Nanobody variants against a bacterial glutathione peroxidase

Target, a bacterial glutathione peroxidase: MNEASKTMSDQFPDRLSVNPSSPYYNEEILARDVGIRFKGVEKTNVEEYCISEGWVRVTAGNAKDRFGNPLTIKVHGPVEPYFRDKAAS

Starting nanobody, numbered sequentially along the chain: EVQLVESGGRLVRTGGSLRLSCAASGDISSLGEVGWFRQAPGKEREVVAEIDGTDGTTWHADFVKGRFTISRDNAKNTVYLQMNSLKPEDTAVYYCAADDDESSPVMIFHWGQGTQVTVSS

The two are predicted to dock like this:
């Protein structure tokens, strides 16, 4: 009963990153207005999420790694991505 | 602004146990996530365990499951990491960190100074 055709614009991948160097970067999805709810609260500084593992990756305050890039950390909890251009019904 | 101070790191032998403490200046029940992270020389800082500041739900990384336990004591405004069955690969600087406002749209983590744990054979 599975459909043969795919509609990628209305579905979210299990894992998605805004970092172009990530294998989970998806330009087509990110071109839409993507929002992330983490533990029921919209978060605007999420770099990457994973639904099945239940985490978001965020910048760790003002901390930097040894190369001067912002340090990021995973924070675990329920993740719900959504498109801001569509109302939930 | 919350301030965090880690303590309890020291040298222990393989198989030993250690309890780390993270004392918070603010009320930990009003924070979002509080977590323990670690960073070994030449490696990225990695999450070890987390505890939700409001409902107390915990999470532990697979590499420490069954060995480490995060907990909190709201009366003492302190989060703990009980570390059992320690291995040399657990050698690292351990940091606690907290998100100061779970309701904020921007997650801002505040970090302690770190406490060194060294596990010898």
């Amino acid at each position: 009963m599975n459909e043969a055709s795919k509609t990628m614009s209305d579905q979210f991948p299990d894992r998605l990153s805004v970092n172009p160097s990530s294998p989970y970067y998806n330009e087509e999805i990110l071109a839409r207005d993507v929002g992330i709810r983490f533990k029921g609260v919209e978060k605007t500084n999420v770099e990457e999420y994973c639904i099945s593992e239940g985490w978001v990756r965020v910048t760790a305050g003002n901390a930097k790694d040894r190369f001067g890039n912002p340090l990021t950390i995973k924070v675990h909890g329920p993740v719900e991505p959504y498109f801001r251009d569509k109302a939930a019904s | 602004e919350v301030q965090l101070v880690e303590s309890g790191g020291r040298l222990v032998r393989t198989g030993g146990s250690l309890r780390l403490s993270c004392a918070a200046s603010g009320d930990i029940s009003s924070l979002g996530e509080v977590g323990w992270f670690r960073q070994a020389p030449g490696k990225e800082r990695e999450v070890v365990a987390e505890i939700d500041g409001t409902d107390g739900t915990t999470w532990h990384a697979d590499f420490v499951k069954g060995r480490f336990t995060i907990s909190r004591d709201n009366a003492k405004n302190t989060v703990y990491l009980q570390m059992n069955s320690l291995k040399p690969e657990d050698t690292a600087v351990y940091y606690c960190a907290a998100d100061d406002d779970e309701s904020s749209p921007v997650m801002i983590f505040h970090w302690g100074q770190g406490t060194q744990v060294t596990v010898s054979s």

Every structure described here, and every gain, loss or lack of change, is a computed estimate rather than a measurement.

1. Tryptophan in place of the binder's Met107, in CDR3, is predicted to be tolerated, ranking about level with the start. Methionine lies against target Phe38, Lys43, Val58 and Val75, and the indole touches the same residues. A backbone hydrogen bond to target Asn45 gives way to a bond with the backbone of target Thr44, and the packing of binder Phe109 and Trp111 shifts. This largely nonpolar patch seems to have room for a bigger side chain without rewarding bulk alone. The starting sequence remains the working design.

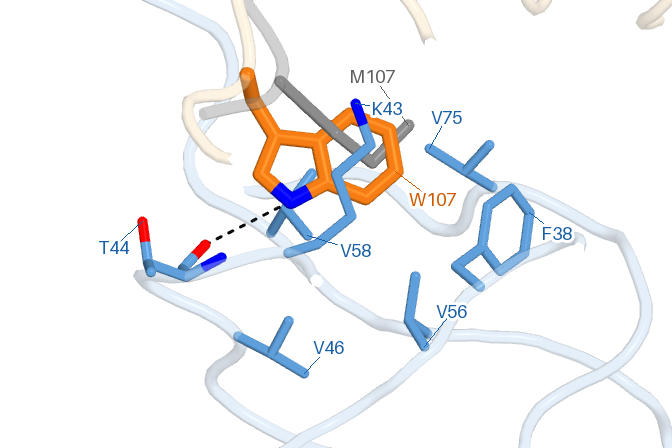
Tryptophan (orange) in place of Met107 (gray), with target residues in blue, including Phe38, Lys43, Thr44, Val58 and Val75. The close-ups each come from a single predicted structure, whose polar contacts are dashed; only those that persist from model to model count as bonds in the text.

2. With glycine in place of Ser104 in CDR3, predicted affinity is essentially unchanged. Both residues hydrogen-bond to target Lys43 through their backbone, which probably explains why the serine side chain is dispensable. Serine stays.

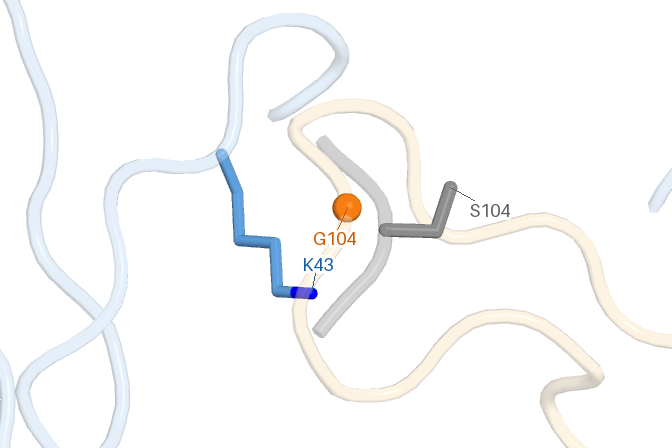
Glycine in place of Ser104, beside target Lys43.

3. Tyrosine in place of Pro105, the next CDR3 residue, scores about even with the working design. The main-chain hydrogen bonds to target Thr44 persist, and the aromatic ring finds no new partner. The pairing evidently does not require proline's rigidity, but the replacement is not carried forward.

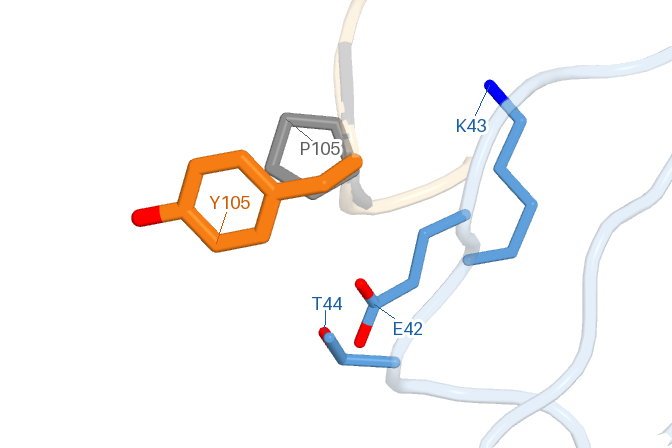
Tyrosine in place of Pro105, with target Glu42, Lys43 and Thr44.

4. Leucine in place of Trp59, in CDR2, ranks lower. The tryptophan rests against target His76, whereas the variant cannot be placed reliably on the target, leaving its contacts unknown. A broad, flat indole plausibly covers the histidine ring better than a small branched side chain. Trp59 is retained.

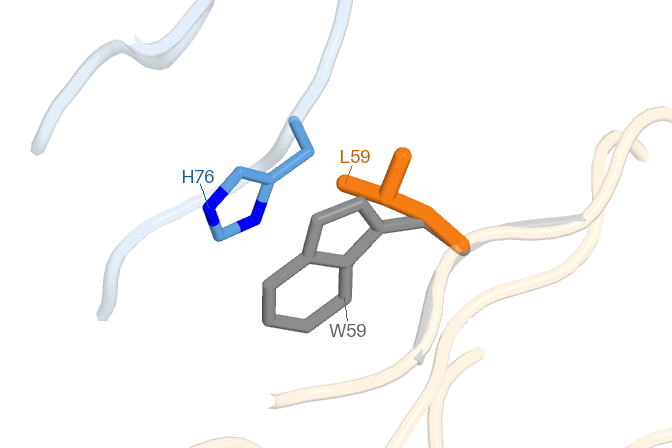
Leucine in place of Trp59 near target His76, with the variant overlaid on the earlier design's pose.

5. With methionine in place of Glu50 in CDR2, computed binding goes down. Glutamate contacts target Val75 and His76 and hydrogen-bonds to the His76 backbone. No dependable pose emerges for the variant. Methionine has similar reach but is a poor hydrogen-bonding partner, so loss of the polar tip is a likely cause. The working design is unchanged.

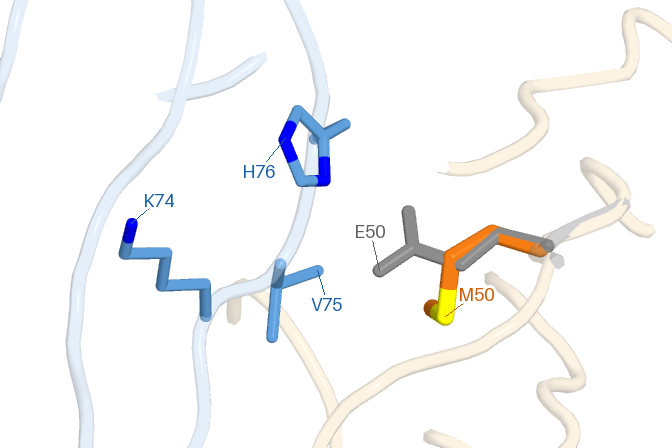
Methionine in place of Glu50, superposed on the earlier design's pose beside target Lys74, Val75 and His76.

6. Aspartate in place of Glu33 in CDR1, together with glycine in place of Val106 in CDR3, is predicted to be damaging. In the working design, Glu33 forms a salt bridge with target Lys39 and touches target Val75, while Val106 leans on target Asn45. The variant's binding geometry is uncertain. Aspartate keeps the charge but may be too short, and glycine has no side chain to pack; either could be responsible. Neither is kept.

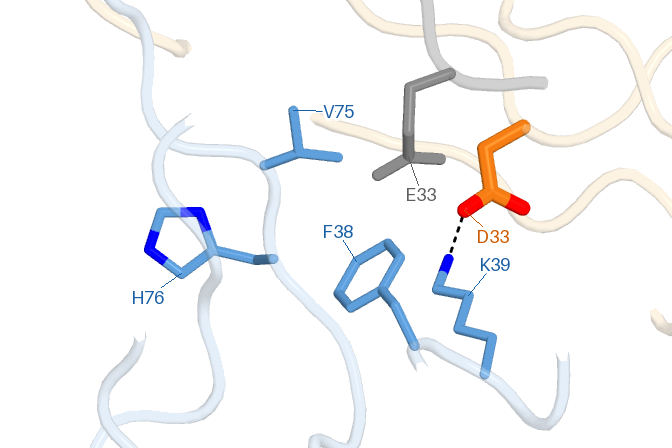
Aspartate in place of Glu33, with target Phe38, Lys39, Val75 and His76.

7. A CDR2 variant with leucine in place of Glu50 and threonine in place of Trp59 scores below the working design. Both original residues contact target His76, and without them the model settles on no trustworthy arrangement. Leucine's side chain cannot hydrogen-bond and threonine offers little surface, so the result fits variants 4 and 5, though the two effects cannot be separated. The pair is dropped.

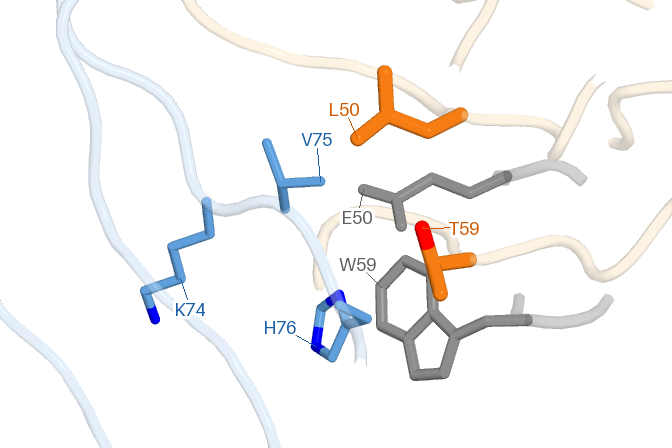
Leucine in place of Glu50 and threonine in place of Trp59, near target Lys74, Val75 and His76.

8. Isoleucine in place of Leu31 in CDR1 and phenylalanine in place of Met107 leave predicted affinity about where it is. Neither residue at binder position 31 has a consistent target contact. Phe107 keeps the contacts with target Phe38, Lys43 and Val58 and the backbone bond to Asn45, adds packing against Asn45 and Val56, and loses Val75. These shifts may balance, or the two replacements may offset each other. The working design stands.

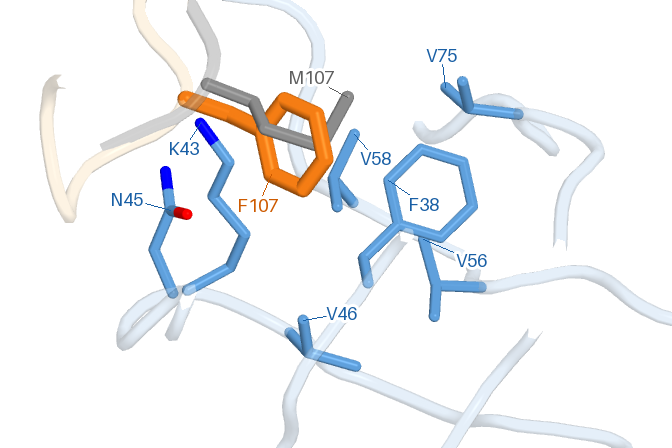
Phenylalanine in place of Met107, among target Phe38, Lys43, Asn45, Val56, Val58 and Val75.

9. With glutamine in place of Glu50 and aspartate in place of Pro105, predicted affinity rises. Gln50 preserves the packing against target Val75 and His76 and the hydrogen bond to the His76 backbone. Asp105 maintains the main-chain bonds to target Thr44 and now also packs against it. The gain could come from that added contact, from the lower cost of partly burying a neutral amide rather than a carboxylate, or from both. Both replacements enter the working design.

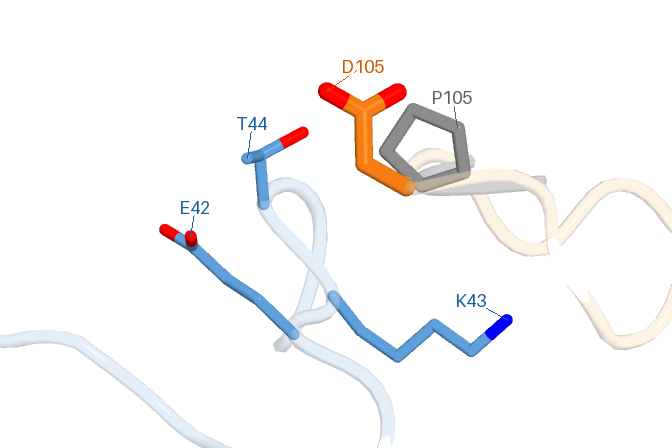
Aspartate in place of Pro105, alongside target Glu42, Lys43 and Thr44.

10. Arginine in place of Asp99 and phenylalanine in place of Met107, both in CDR3, rank lower than the new working design. Asp99 only grazes target Lys43; arginine reaches target Val75 but brings its positive charge close to target Lys39. Phe107 adds a contact with target Val56 and lacks the backbone bond to Asn45. Binder Glu102 and Val106 also lose their contacts with target Lys43 and Asn45, respectively. Since phenylalanine is tolerated in variant 8, repulsion and loop disturbance from the arginine are the likelier cause. The variant is set aside.

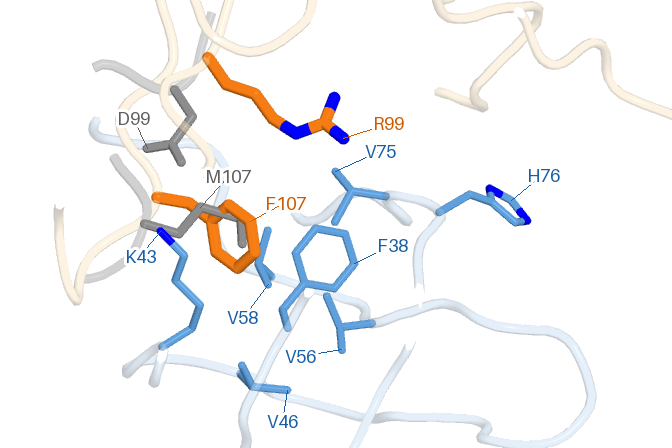
Phenylalanine in place of Met107 and arginine in place of Asp99, with target Phe38, Lys43, Val56, Val58 and Val75.

11. With glutamine in place of both Asp52 in CDR2 and Met107, predicted affinity falls sharply. The variant has no reliable pose. Neutralizing Asp52 removes the charge behind a salt bridge to target Lys39, while Gln107 would put a polar amide among target Phe38, Val58 and Val75. Both changes are plausibly costly, and neither is adopted.

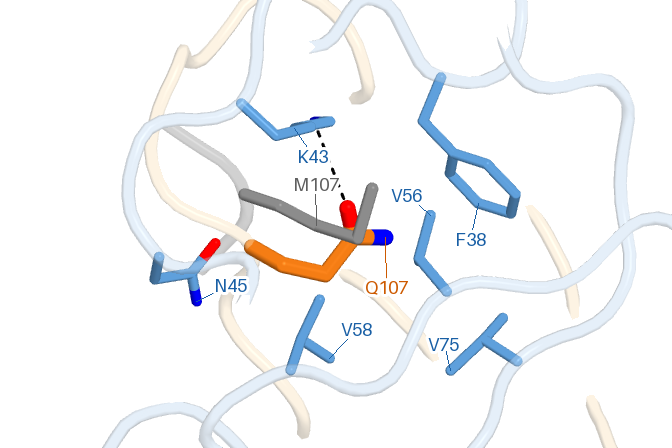
Glutamine in place of Met107, with target Phe38, Lys43, Asn45, Val56, Val58 and Val75.

12. Alanine in place of Gln50 and serine in place of Asp52 score far below the working design. The new contacts cannot be modelled with confidence, but alanine is presumably too short to reach target Val75 and His76, and serine cannot form a salt bridge with target Lys39. This variant and the previous one both remove Asp52, which suggests that its charge matters, although neither isolates it. Gln50 and Asp52 stay.

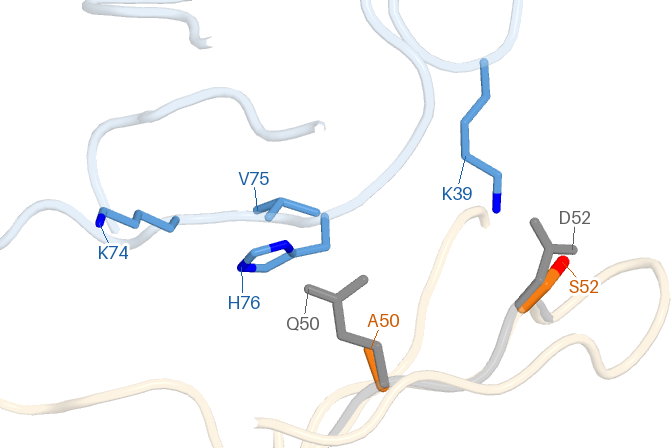
Alanine in place of Gln50 and serine in place of Asp52, overlaid on the earlier design's pose with target Lys39, Lys74, Val75 and His76.

13. Phenylalanine in place of Met107, this time alone, is predicted to be advantageous. The ring gives up target Val75 but reaches Val46 and Val56, retaining Phe38, Lys43 and Val58, and the backbone bond to target Asn45 survives. A rigid, nonpolar ring of this size appears to fill the patch better than methionine. In variants 8 and 10, the accompanying replacements, or in variant 8 the earlier background, may mask that benefit. Phe107 joins the working design.

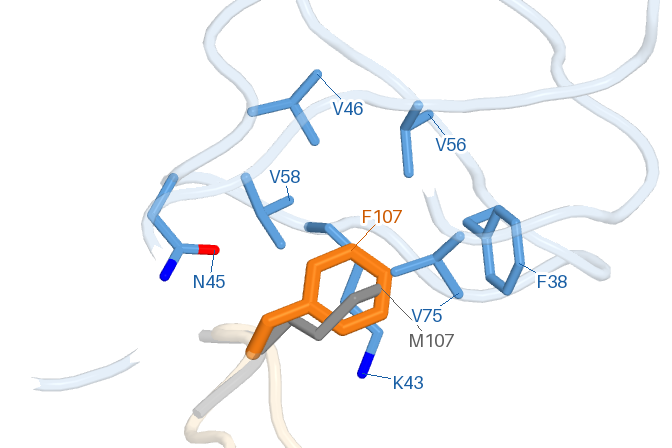
Phenylalanine in place of Met107, surrounded by target Phe38, Lys43, Asn45, Val46, Val56, Val58 and Val75.

14. With glutamate in place of Trp59 and asparagine in place of Asp105, computed binding goes down. Glu59 makes no lasting contact where tryptophan covers target His76, and binder Gln50 loses its packing against target Val75. Asn105 keeps the main-chain bonds to target Thr44 and adds a bond to the backbone of target Glu42, but no longer packs on Thr44. Loss of the indole would fit variant 4, though the asparagine may contribute. Neither replacement is retained.

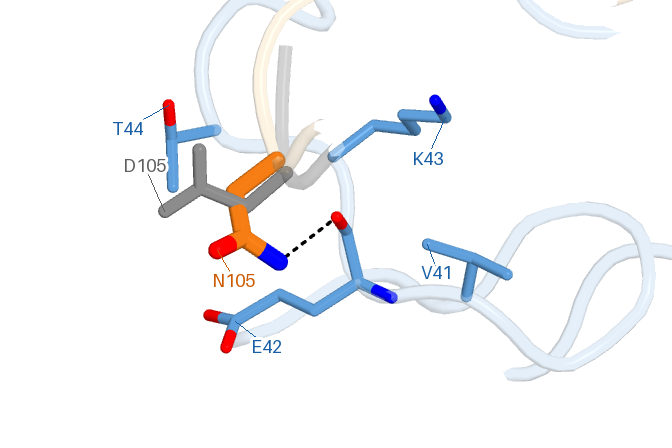
Asparagine in place of Asp105, next to target Val41, Glu42, Lys43 and Thr44.

15. Proline in place of Glu102 and asparagine in place of Ile108, both in CDR3, rank higher. The contacts do not explain why: Pro102 makes the same backbone hydrogen bond to target Lys43, and binder position 108 has no steady partner on the target before or after. Proline might stiffen the loop in a useful shape, but this is conjecture, and neither replacement is tested alone. Both are carried forward.

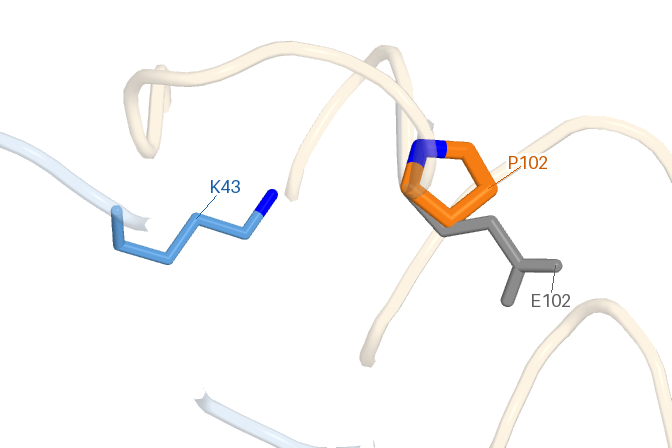
Proline in place of Glu102, beside target Lys43.

16. Glutamate in place of Asp101 and glutamine in place of Ser104, again in CDR3, score below the working design. Residue 101 still only brushes target Lys43, and residue 104 keeps its backbone bond to that lysine. The backbone of binder Gly42 even gains a hydrogen bond to target Arg66, so the contacts offer no clear reason for the decline. The longer side chains are not adopted.

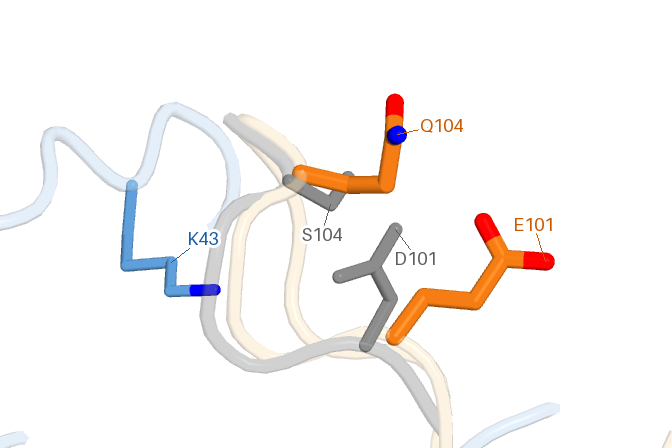
Glutamine in place of Ser104 and glutamate in place of Asp101, near target Lys43.

17. Tryptophan in place of Glu33 with histidine in place of Trp59 is predicted to be severely damaging. Trp33 touches target Ile73 and Val75, but glutamate's salt bridge to Lys39 and its contact with Phe38 are gone. His59 still lies against target His76 and adds a hydrogen bond to it. Elsewhere, binder Phe107 loses target Val46, while binder Gly42 and Phe109 gain contacts with target Arg66 and Ala60, respectively. The lost salt bridge is a plausible cause, though the smaller ring at position 59 may share responsibility. The working design is kept.

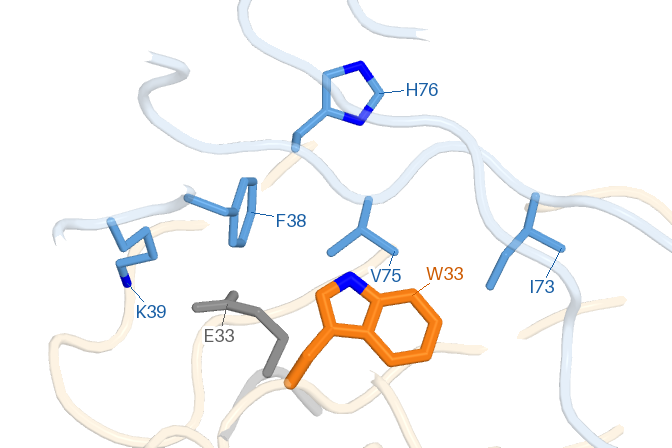
Tryptophan in place of Glu33, with target Phe38, Lys39, Ile73, Val75 and His76.

The best design overall is variant 15, which differs from the start by Gln50, Pro102, Asp105, Phe107 and Asn108. It ranks far higher than the starting nanobody, and its interface is predicted with confidence.

Final sequence: EVQLVESGGRLVRTGGSLRLSCAASGDISSLGEVGWFRQAPGKEREVVAQIDGTDGTTWHADFVKGRFTISRDNAKNTVYLQMNSLKPEDTAVYYCAADDDPSSDVFNFHWGQGTQVTVSS

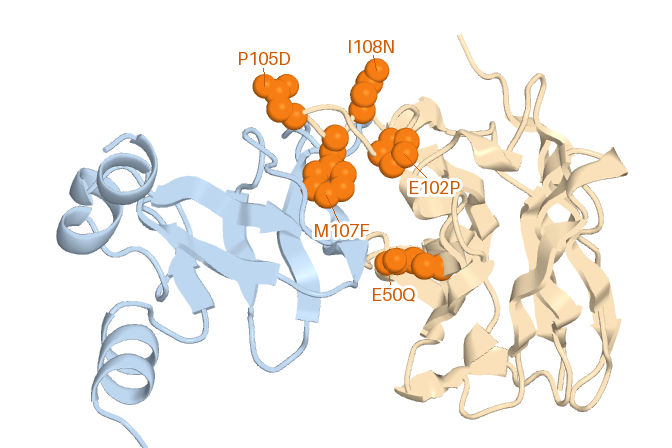
The final complex, with the target in pale blue, the binder in pale orange and the side chains that differ from the start as orange spheres.

The predictions favor a binder that covers the target's nonpolar strand residues and satisfies the polar groups beside them. At binder position 107 they prefer phenylalanine, set among target Phe38, Val46, Val56 and Val58; tryptophan does no better than methionine. Binder Phe37, Arg45, Phe109 and Trp111, none of them varied, extend the packing across target Val58, Ala60, Leu71, Ile73 and Val75.

Around target Lys39, the favored arrangement is a pair of acidic side chains, binder Glu33 and Asp52. At target His76, it is the broad ring of Trp59 together with a long, hydrogen-bonding side chain at position 50, glutamine in the best design. CDR3 positions 102 to 105 meet target Lys43 and Thr44 mainly through their backbone and accept some variety. Asp105 is favored in combination with Gln50, and Pro102 in combination with Asn108.

The predictions argue against a nonpolar residue at position 50 and against giving up Trp59. On the less direct evidence of paired replacements, they also discourage shortening or removing the acidic side chains facing target Lys39, bringing a positive charge near that lysine, and placing a polar side chain at position 107.